User: The target is large ribosomal subunit protein bL27c: MAHKKGSGSTKNGRDSRSKRLGIKKYGGQTVKSGNIIIRQRGMKFKAGLNTKSGKDDTLFATANGIVFFKKRKNKPTTVDIILS

The starting antibody, with its heavy chain (HC) and light chain (LC) each numbered sequentially, is: VH: EVQLQESGPSLVKPSQTLSLTCSVTGDSVDSDQWSWIRKFPGNKLEYMGYIAVFDYLSYHPSLKSRISITRDTSKNQYYLQLNSVTTEDTATYYCARFYPDYWGQGTSVTVSS VL: DIVLTQSPATLSVTPGDSVSLSCRASQSEISLKHWYQQKSHESPRLLIKYASTLESGIPSRFSGSGSGTDFTLSINSVETEDFGMYFCQQLSNSIMTFGGGTKLEIK

Co-folded model of the target and the binder:
């Protein structure tokens, strides 16, 4: 599991937000439309093909398929869904 | 053009650890997903595992207790370790980029006394 | 575990024949659905990706079709360089599996 742990610093329930952030689906994992891929604060990861961001910067799948992360030099990592 | 090349011993004794290296050019080992696949005598292909972005690992369930895949981004290489080998691990071993779409040439490994 | 069953195991043909190779999955929730060719002493070569998309550089006599659990590789007018092994492949829940292979050989 290669995501950063959430911060141990907490103020009233904020600890649960930190504990819940992170990558929920990794490259090669199967998803269905609506599945959450990443819970994040800010746009550390960008939505790519067949993904969208919500109001809280959560990235979710908009189609069924396979999660694919594309890491690029000096750019945010993007998350695509490869259709099945 | 992505190129992959396997290296390592061609002969390993039973109960020892098989260690192989895949050297990659034309892409970064930390920017995609990188697999190990082997072909047994009799032309059967077996997916062994892959390492993906952020060190996510997937291992074939039958190998889970004895396989390790790691990478070194400074050398642009990734590695296979397979512990406690038996003669049944005799195969041609391939490294390959996700899908897979690019394959190495393969390296023949015999497990024998 | 998802099993891919390829049929036939061996297909003996004369150059010029048109053929179809079958791959059937034990479950329907599979992805990728690629086809590979492997000739003696060579690495596998990707022919068809996503069941039906021809890989760049692959001759147009190769095609793929199918949906769900069944997908097919077709070769229209087999050429002598086409003889060898053919494998189907899928990915589900981070685990890849390959079919047992179909050997295409000269009659």
């Amino acid at each position: 599991m290669a995501h950063k742990k959430g911060s141990g610093s907490t103020k009233n329930g904020r600890d649960s937000r930190s504990k819940r952030l992170g990558i929920k689906k990794y490259g090669g994992q199967t998803v269905k439309s609506g599945n959450i891929i990443i819970r994040q604060r800010g746009m550390k990861f960008k939505a790519g093909l067949n993904t969208k961001s919500g109001k809280d910067d959560t990235l979710f799948a908009t189609a069924n398929g396979i999660v694919f992360f594309k890491k690029r030099k000096n750019k945010p990592t993007t998350v695509d869904i490869i259709l099945s | 053009e992505v190129q992959l090349q396997e290296s390592g011993p061609s002969l390993v004794k039973p109960s020892q650890t098989l260690s192989l290296t895949c050297s990659v050019t034309g892409d970064s080992v930390d920017s995609d997903q990188w697999s190990w696949i082997r072909k047994f005598p009799g032309n059967k292909l077996e997916y062994m595992g892959y390492i993906a972005v952020f060190d996510y690992l997937s291992y074939h369930p039958s190998l889970k207790s004895r396989i390790s895949i790691t990478r070194d981004t400074s050398k642009n290489q990734y590695y296979l370790q397979l512990n406690s080998v038996t003669t049944e691990d005799t195969a041609t071993y391939y490294c390959a980029r996700f899908y897979p779409d690019y394959w190495g040439q393969g390296t023949s490994v015999t497990v024998s006394s | 575990d998802i099993v891919l069953t390829q049929s036939p195991a061996t297909l003996s043909v004369t150059p010029g024949d048109s053929v179809s190779l079958s791959c059937r999955a034990s479950q329907s929730e599979i992805s990728l659905k690629h086809w590979y060719q492997q000739k003696s002493h060579e690495s596998p070569r990707l022919l068809i990706k996503y069941a039906s998309t021809l890989e760049s550089g692959i001759p147009s006599r190769f095609s793929g079709s199918g949906s769900g659990t069944d997908f097919t590789l077709s070769i229209n007018s087999v050429e002598t360089e086409d003889f060898g092994m053919y494998f189907c492949q899928q990915l589900s829940n981070s685990i890849m599996t390959f079919g047992g292979g179909t050997k295409l050989e000269i009659k």

Reply: All structures and outcomes here come from a prediction model, and real binding may differ.

User: What does HC Y56S/LC S94Y do in the first round?

Reply: It ranks far lower than the starting design, which remains the template. HC Y56 in CDR-H2 rests against target Y26 and Q29, while LC S94 in CDR-L3 makes a backbone-to-backbone hydrogen bond with target G28. The variant has no reliable predicted pose. Losing a ring at one site or crowding the other could each be responsible.

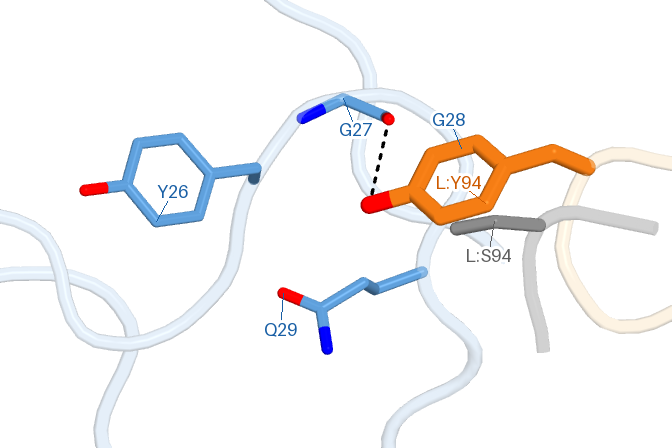
LC S94Y beside target Y26, G27, G28 and Q29, with the old side chain gray, the new one orange and target residues blue. The close-ups each come from a single predicted structure, whose polar contacts are dashed; only those that persist from model to model count as bonds in the text.

User: What about HC D32E?

Reply: It ranks about the same and is not kept. This CDR-H1 residue lies against target F68 as either acid. The longer glutamate also forms a salt bridge with target K70, but that brings no evident benefit.

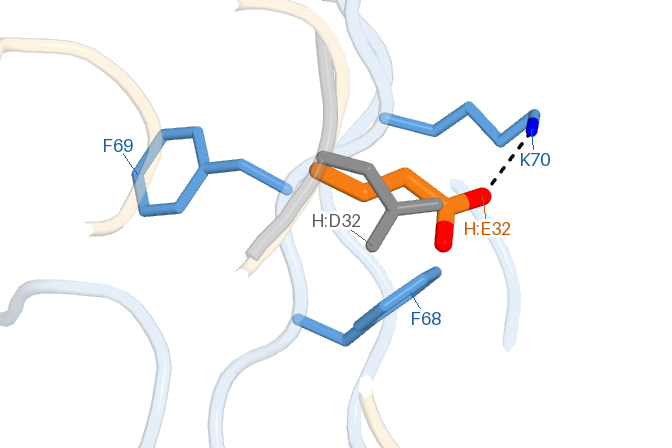
HC D32E near target F68, F69 and K70, with the old binder overlaid on the new pose.

User: And LC N93D, in CDR-L3?

Reply: That design is less likely to bind, by the model, so the template stands. The backbone hydrogen bond to target T30 survives, but HC Y99 loses its contact with target I82. The new negative charge may be unwelcome, though the local contacts do not explain the drop.

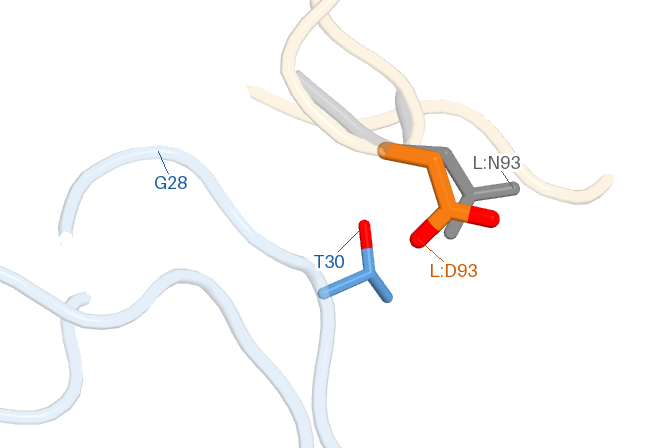
LC N93D with target G28 and T30.

User: How does HC F98E fare in CDR-H3?

Reply: Predicted binding is much weaker, and the replacement is dropped. The phenylalanine sits against target F68, whereas the glutamate variant cannot be placed with confidence. A carboxylate probably pays a heavy price for giving up water beside this nonpolar ring.

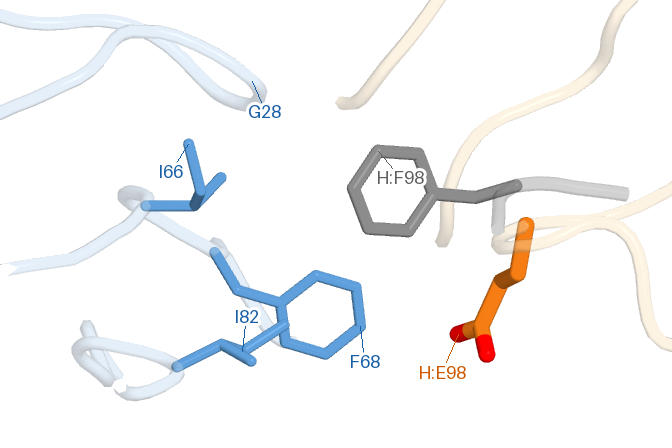
HC F98E overlaid on the earlier pose, near target G28, I66, F68 and I82.

User: What happens with HC Y56D/LC N93Q?

Reply: The pair ranks far below the template and is set aside. HC Y56 had covered target Y26 and Q29, and LC N93 had bonded through its backbone to target T30. No dependable pose remains. A short acid is probably a poor substitute for the tyrosine's broad surface, but the glutamine may contribute too.

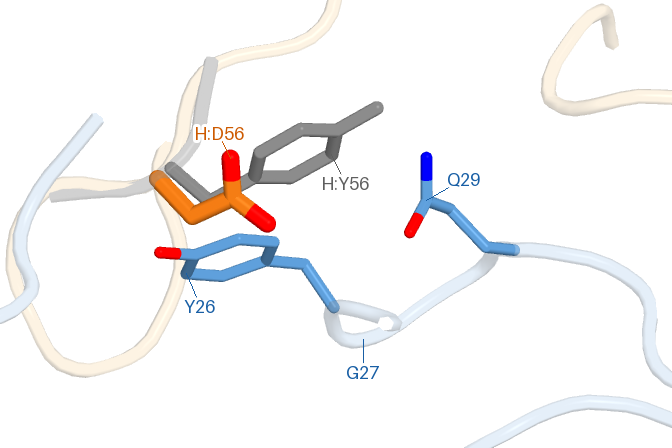
HC Y56D overlaid on the earlier pose, beside target Y26, G27 and Q29.

User: And HC Y56M by itself?

Reply: It ranks lower, though less severely, and the tyrosine stays. The pose is again uncertain, so no new contacts can be trusted. Methionine is sizeable and hydrophobic, but this result suggests that target Y26 and Q29 prefer tyrosine's flat ring, its hydroxyl or both.

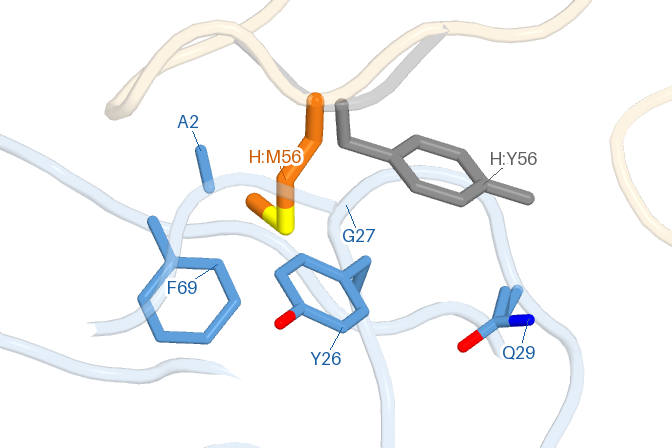
HC Y56M overlaid on the earlier pose, with target A2, Y26, G27, Q29 and F69.

User: What comes of HC F98E/LC E29G?

Reply: By the model, it is far less likely to bind, and neither replacement is kept. It removes the ring against target F68 and the acid in CDR-L1 that forms a salt bridge with target K32, leaving no credible pose. Since HC F98E does comparable harm alone, this says little about LC E29G.

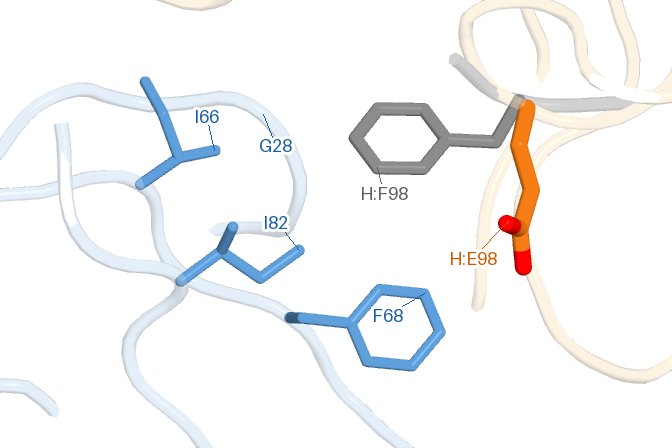
HC F98E overlaid on the earlier pose, among target G28, I66, F68 and I82.

User: What is the effect of HC Y50F?

Reply: The design is predicted to bind much more weakly, so the template is unchanged. HC Y50 in CDR-H2 lies against target G27 and hydrogen bonds to its backbone. Phenylalanine lacks only the hydroxyl, yet the model no longer settles on a pose, which points to that bond as an anchor.

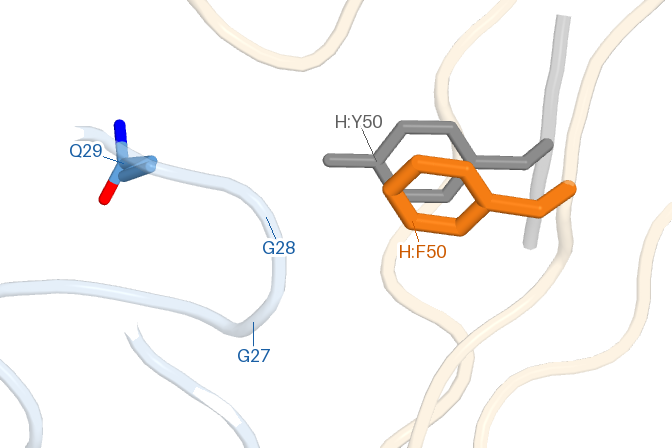
HC Y50F next to target G27, G28 and Q29.

User: How about HC D32E/LC L91F?

Reply: This ranks higher and becomes the template. HC E32 stays against target F68. In CDR-L3, LC L91 touched target I66, and the larger phenylalanine reaches target G28 as well. HC Q33 gains a hydrogen bond to the backbone of target G28, while HC S31 and HC Y99 lose contact with target K71 and I82, respectively.

HC D32E alone made little difference, so LC L91F probably drives the gain, possibly with help from its partner. Glycine has no side chain, which lets a ring lie close to its backbone.

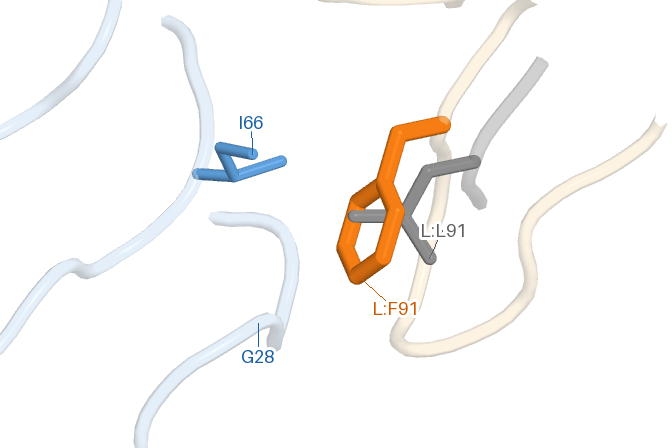
LC L91F with target G28 and I66.

User: On that template, what does HC V53D/LC S94L do?

Reply: It ranks far lower and is discarded. HC V53 in CDR-H2 nestles against target F69 and K71, and LC S94 hydrogen bonds to the backbones of target G28 and Q29. The variant's placement is unreliable. Aspartate puts charge on a nonpolar contact and leucine swaps a hydroxyl for bulk, so either could be the cause.

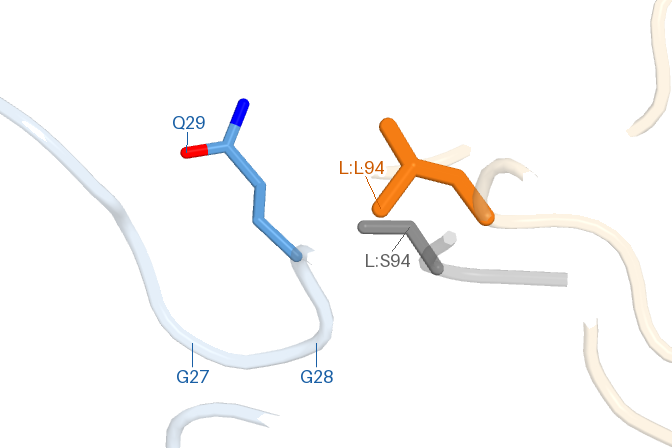
LC S94L beside target G27, G28 and Q29.

User: What about HC Y50S?

Reply: Binding is far less likely, by the model, and the template keeps its tyrosine. The hydrogen bond to the backbone of target G27 gives way to an uncertain pose. Serine has a hydroxyl, but is probably too short to deliver it to the same spot.

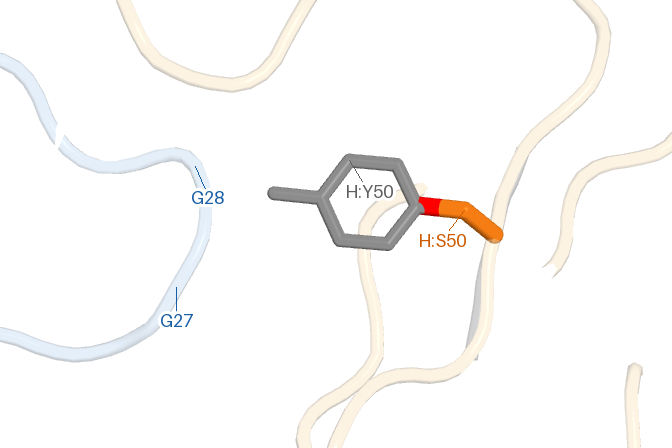
HC Y50S with target G27 and G28.

User: And HC Y50T?

Reply: This also ranks far lower and is not adopted. No trustworthy pose emerges, and threonine reaches no farther toward target G27 than serine does. Together, the replacements here suggest that the site needs both a hydroxyl and the long, rigid ring that positions it.

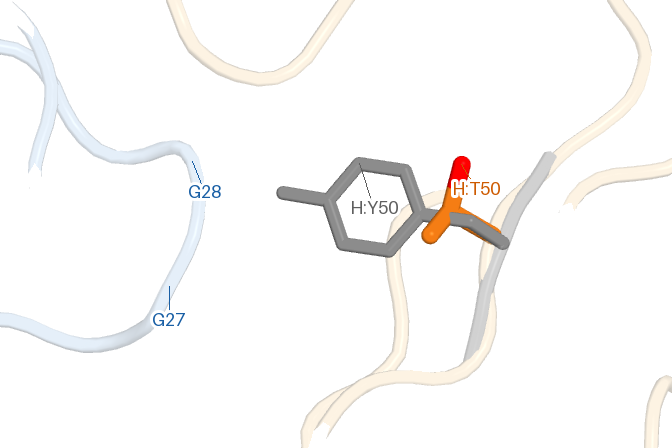
HC Y50T overlaid on the earlier pose, near target G27 and G28.

User: What does LC N93T/S94T give?

Reply: It gives much weaker predicted binding, and the template holds. These neighbors bond to target G28, Q29 and T30, largely through their own backbone, and the variant has no well-defined pose. Threonine branches close to the backbone and may distort or crowd this stretch, although the two replacements cannot be separated.

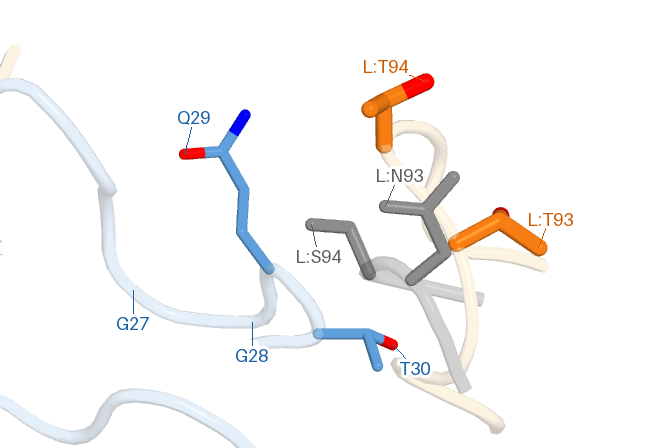
LC N93T/S94T alongside target G27, G28, Q29 and T30.

User: How does HC Q33F turn out?

Reply: It is predicted to bind more tightly and is carried forward as the template. The glutamine in CDR-H1 touched target G27 and hydrogen bonded to the backbone of target G28. Phenylalanine gives up that bond but lies across both glycines and target F68, and this broader nonpolar contact probably outweighs the loss.

Nearby, HC E32 now touches target F69 and bonds to its backbone, and HC F54 reaches target Y26. HC S31 loses a backbone bond with target K71, and LC L32 leaves target I66.

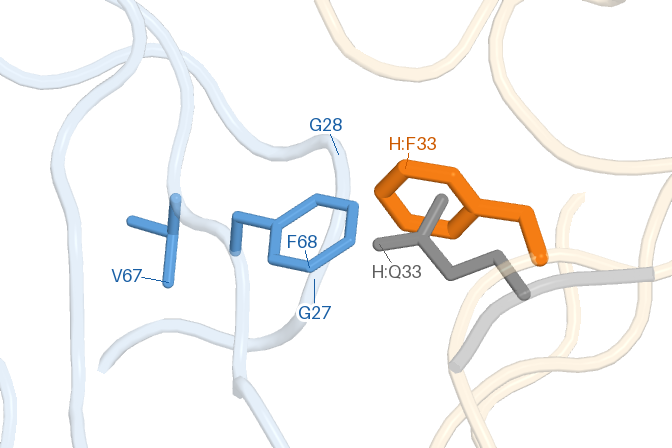
HC Q33F with target G27, G28, V67 and F68.

User: What about HC F98T/LC S92Y?

Reply: The pair ranks higher and becomes the template. HC T98 keeps the contact that phenylalanine made with target F68. LC S92 in CDR-L3 only grazed target T30, while tyrosine rests firmly against it. LC I30 gains contacts with target T30 and N64, and LC L32 returns to target I66 as LC F91 leaves it. LC S94 loses a hydrogen bond to target G28, though their backbone-to-backbone bond remains.

Neither replacement is tested alone, so the credit cannot be assigned. Still, HC position 98 can do without a ring in this setting, which suggests that glutamate's problem is its charge.

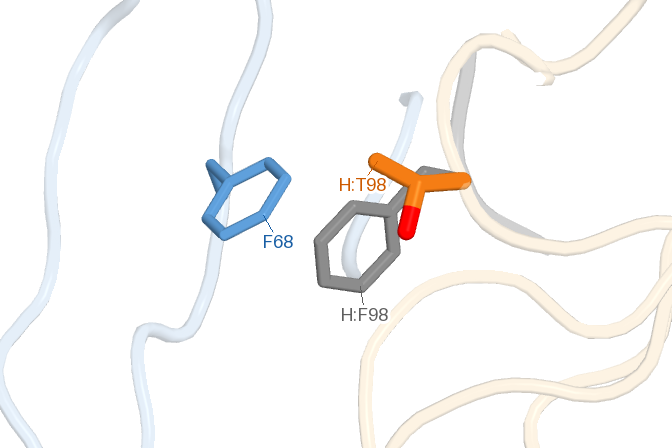
HC F98T beside target F68, with the old binder overlaid on the new pose.

User: Which design is best overall?

Reply: The one carrying HC D32E/Q33F/F98T and LC L91F/S92Y ranks far higher than the start and has a confidently predicted interface. Its sequence is: VH: EVQLQESGPSLVKPSQTLSLTCSVTGDSVDSEFWSWIRKFPGNKLEYMGYIAVFDYLSYHPSLKSRISITRDTSKNQYYLQLNSVTTEDTATYYCARTYPDYWGQGTSVTVSS VL: DIVLTQSPATLSVTPGDSVSLSCRASQSEISLKHWYQQKSHESPRLLIKYASTLESGIPSRFSGSGSGTDFTLSINSVETEDFGMYFCQQFYNSIMTFGGGTKLEIK

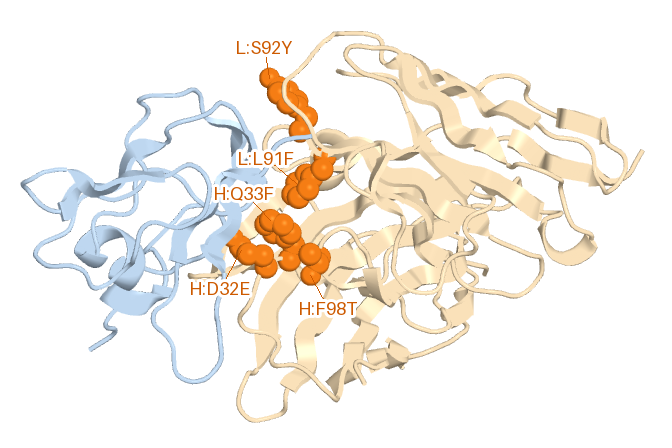
The whole final complex, with the target pale blue, the binder pale orange and side chains that differ from the start as orange spheres.

User: What does this target want from a binder?

Reply: The predictions favor rings and well-placed hydrogen bonds along target Y26 to T30. That means tyrosine at HC 50 to reach the backbone of target G27, and tyrosine at HC 56 against target Y26 and Q29. Phenylalanines at HC 33 and LC 91 suit the surface around target G28. LC N93 and S94 supply hydrogen bonds along this stretch, with LC Y92 covering target T30.

The neighboring hydrophobic surface appears to suit uncharged partners: HC F33 and T98 on target F68, HC V53 and F54 on target F69, and LC L32 and Y50 on target I82. HC D30 keeps a salt bridge with target K71, although adding one to target K70 brings no predicted gain.

The predictions argue against replacing HC Y50 or Y56, and against acids at HC 98 or LC 93. An acid at HC 53 and larger residues at LC 94 also look risky, but those appear only alongside other replacements.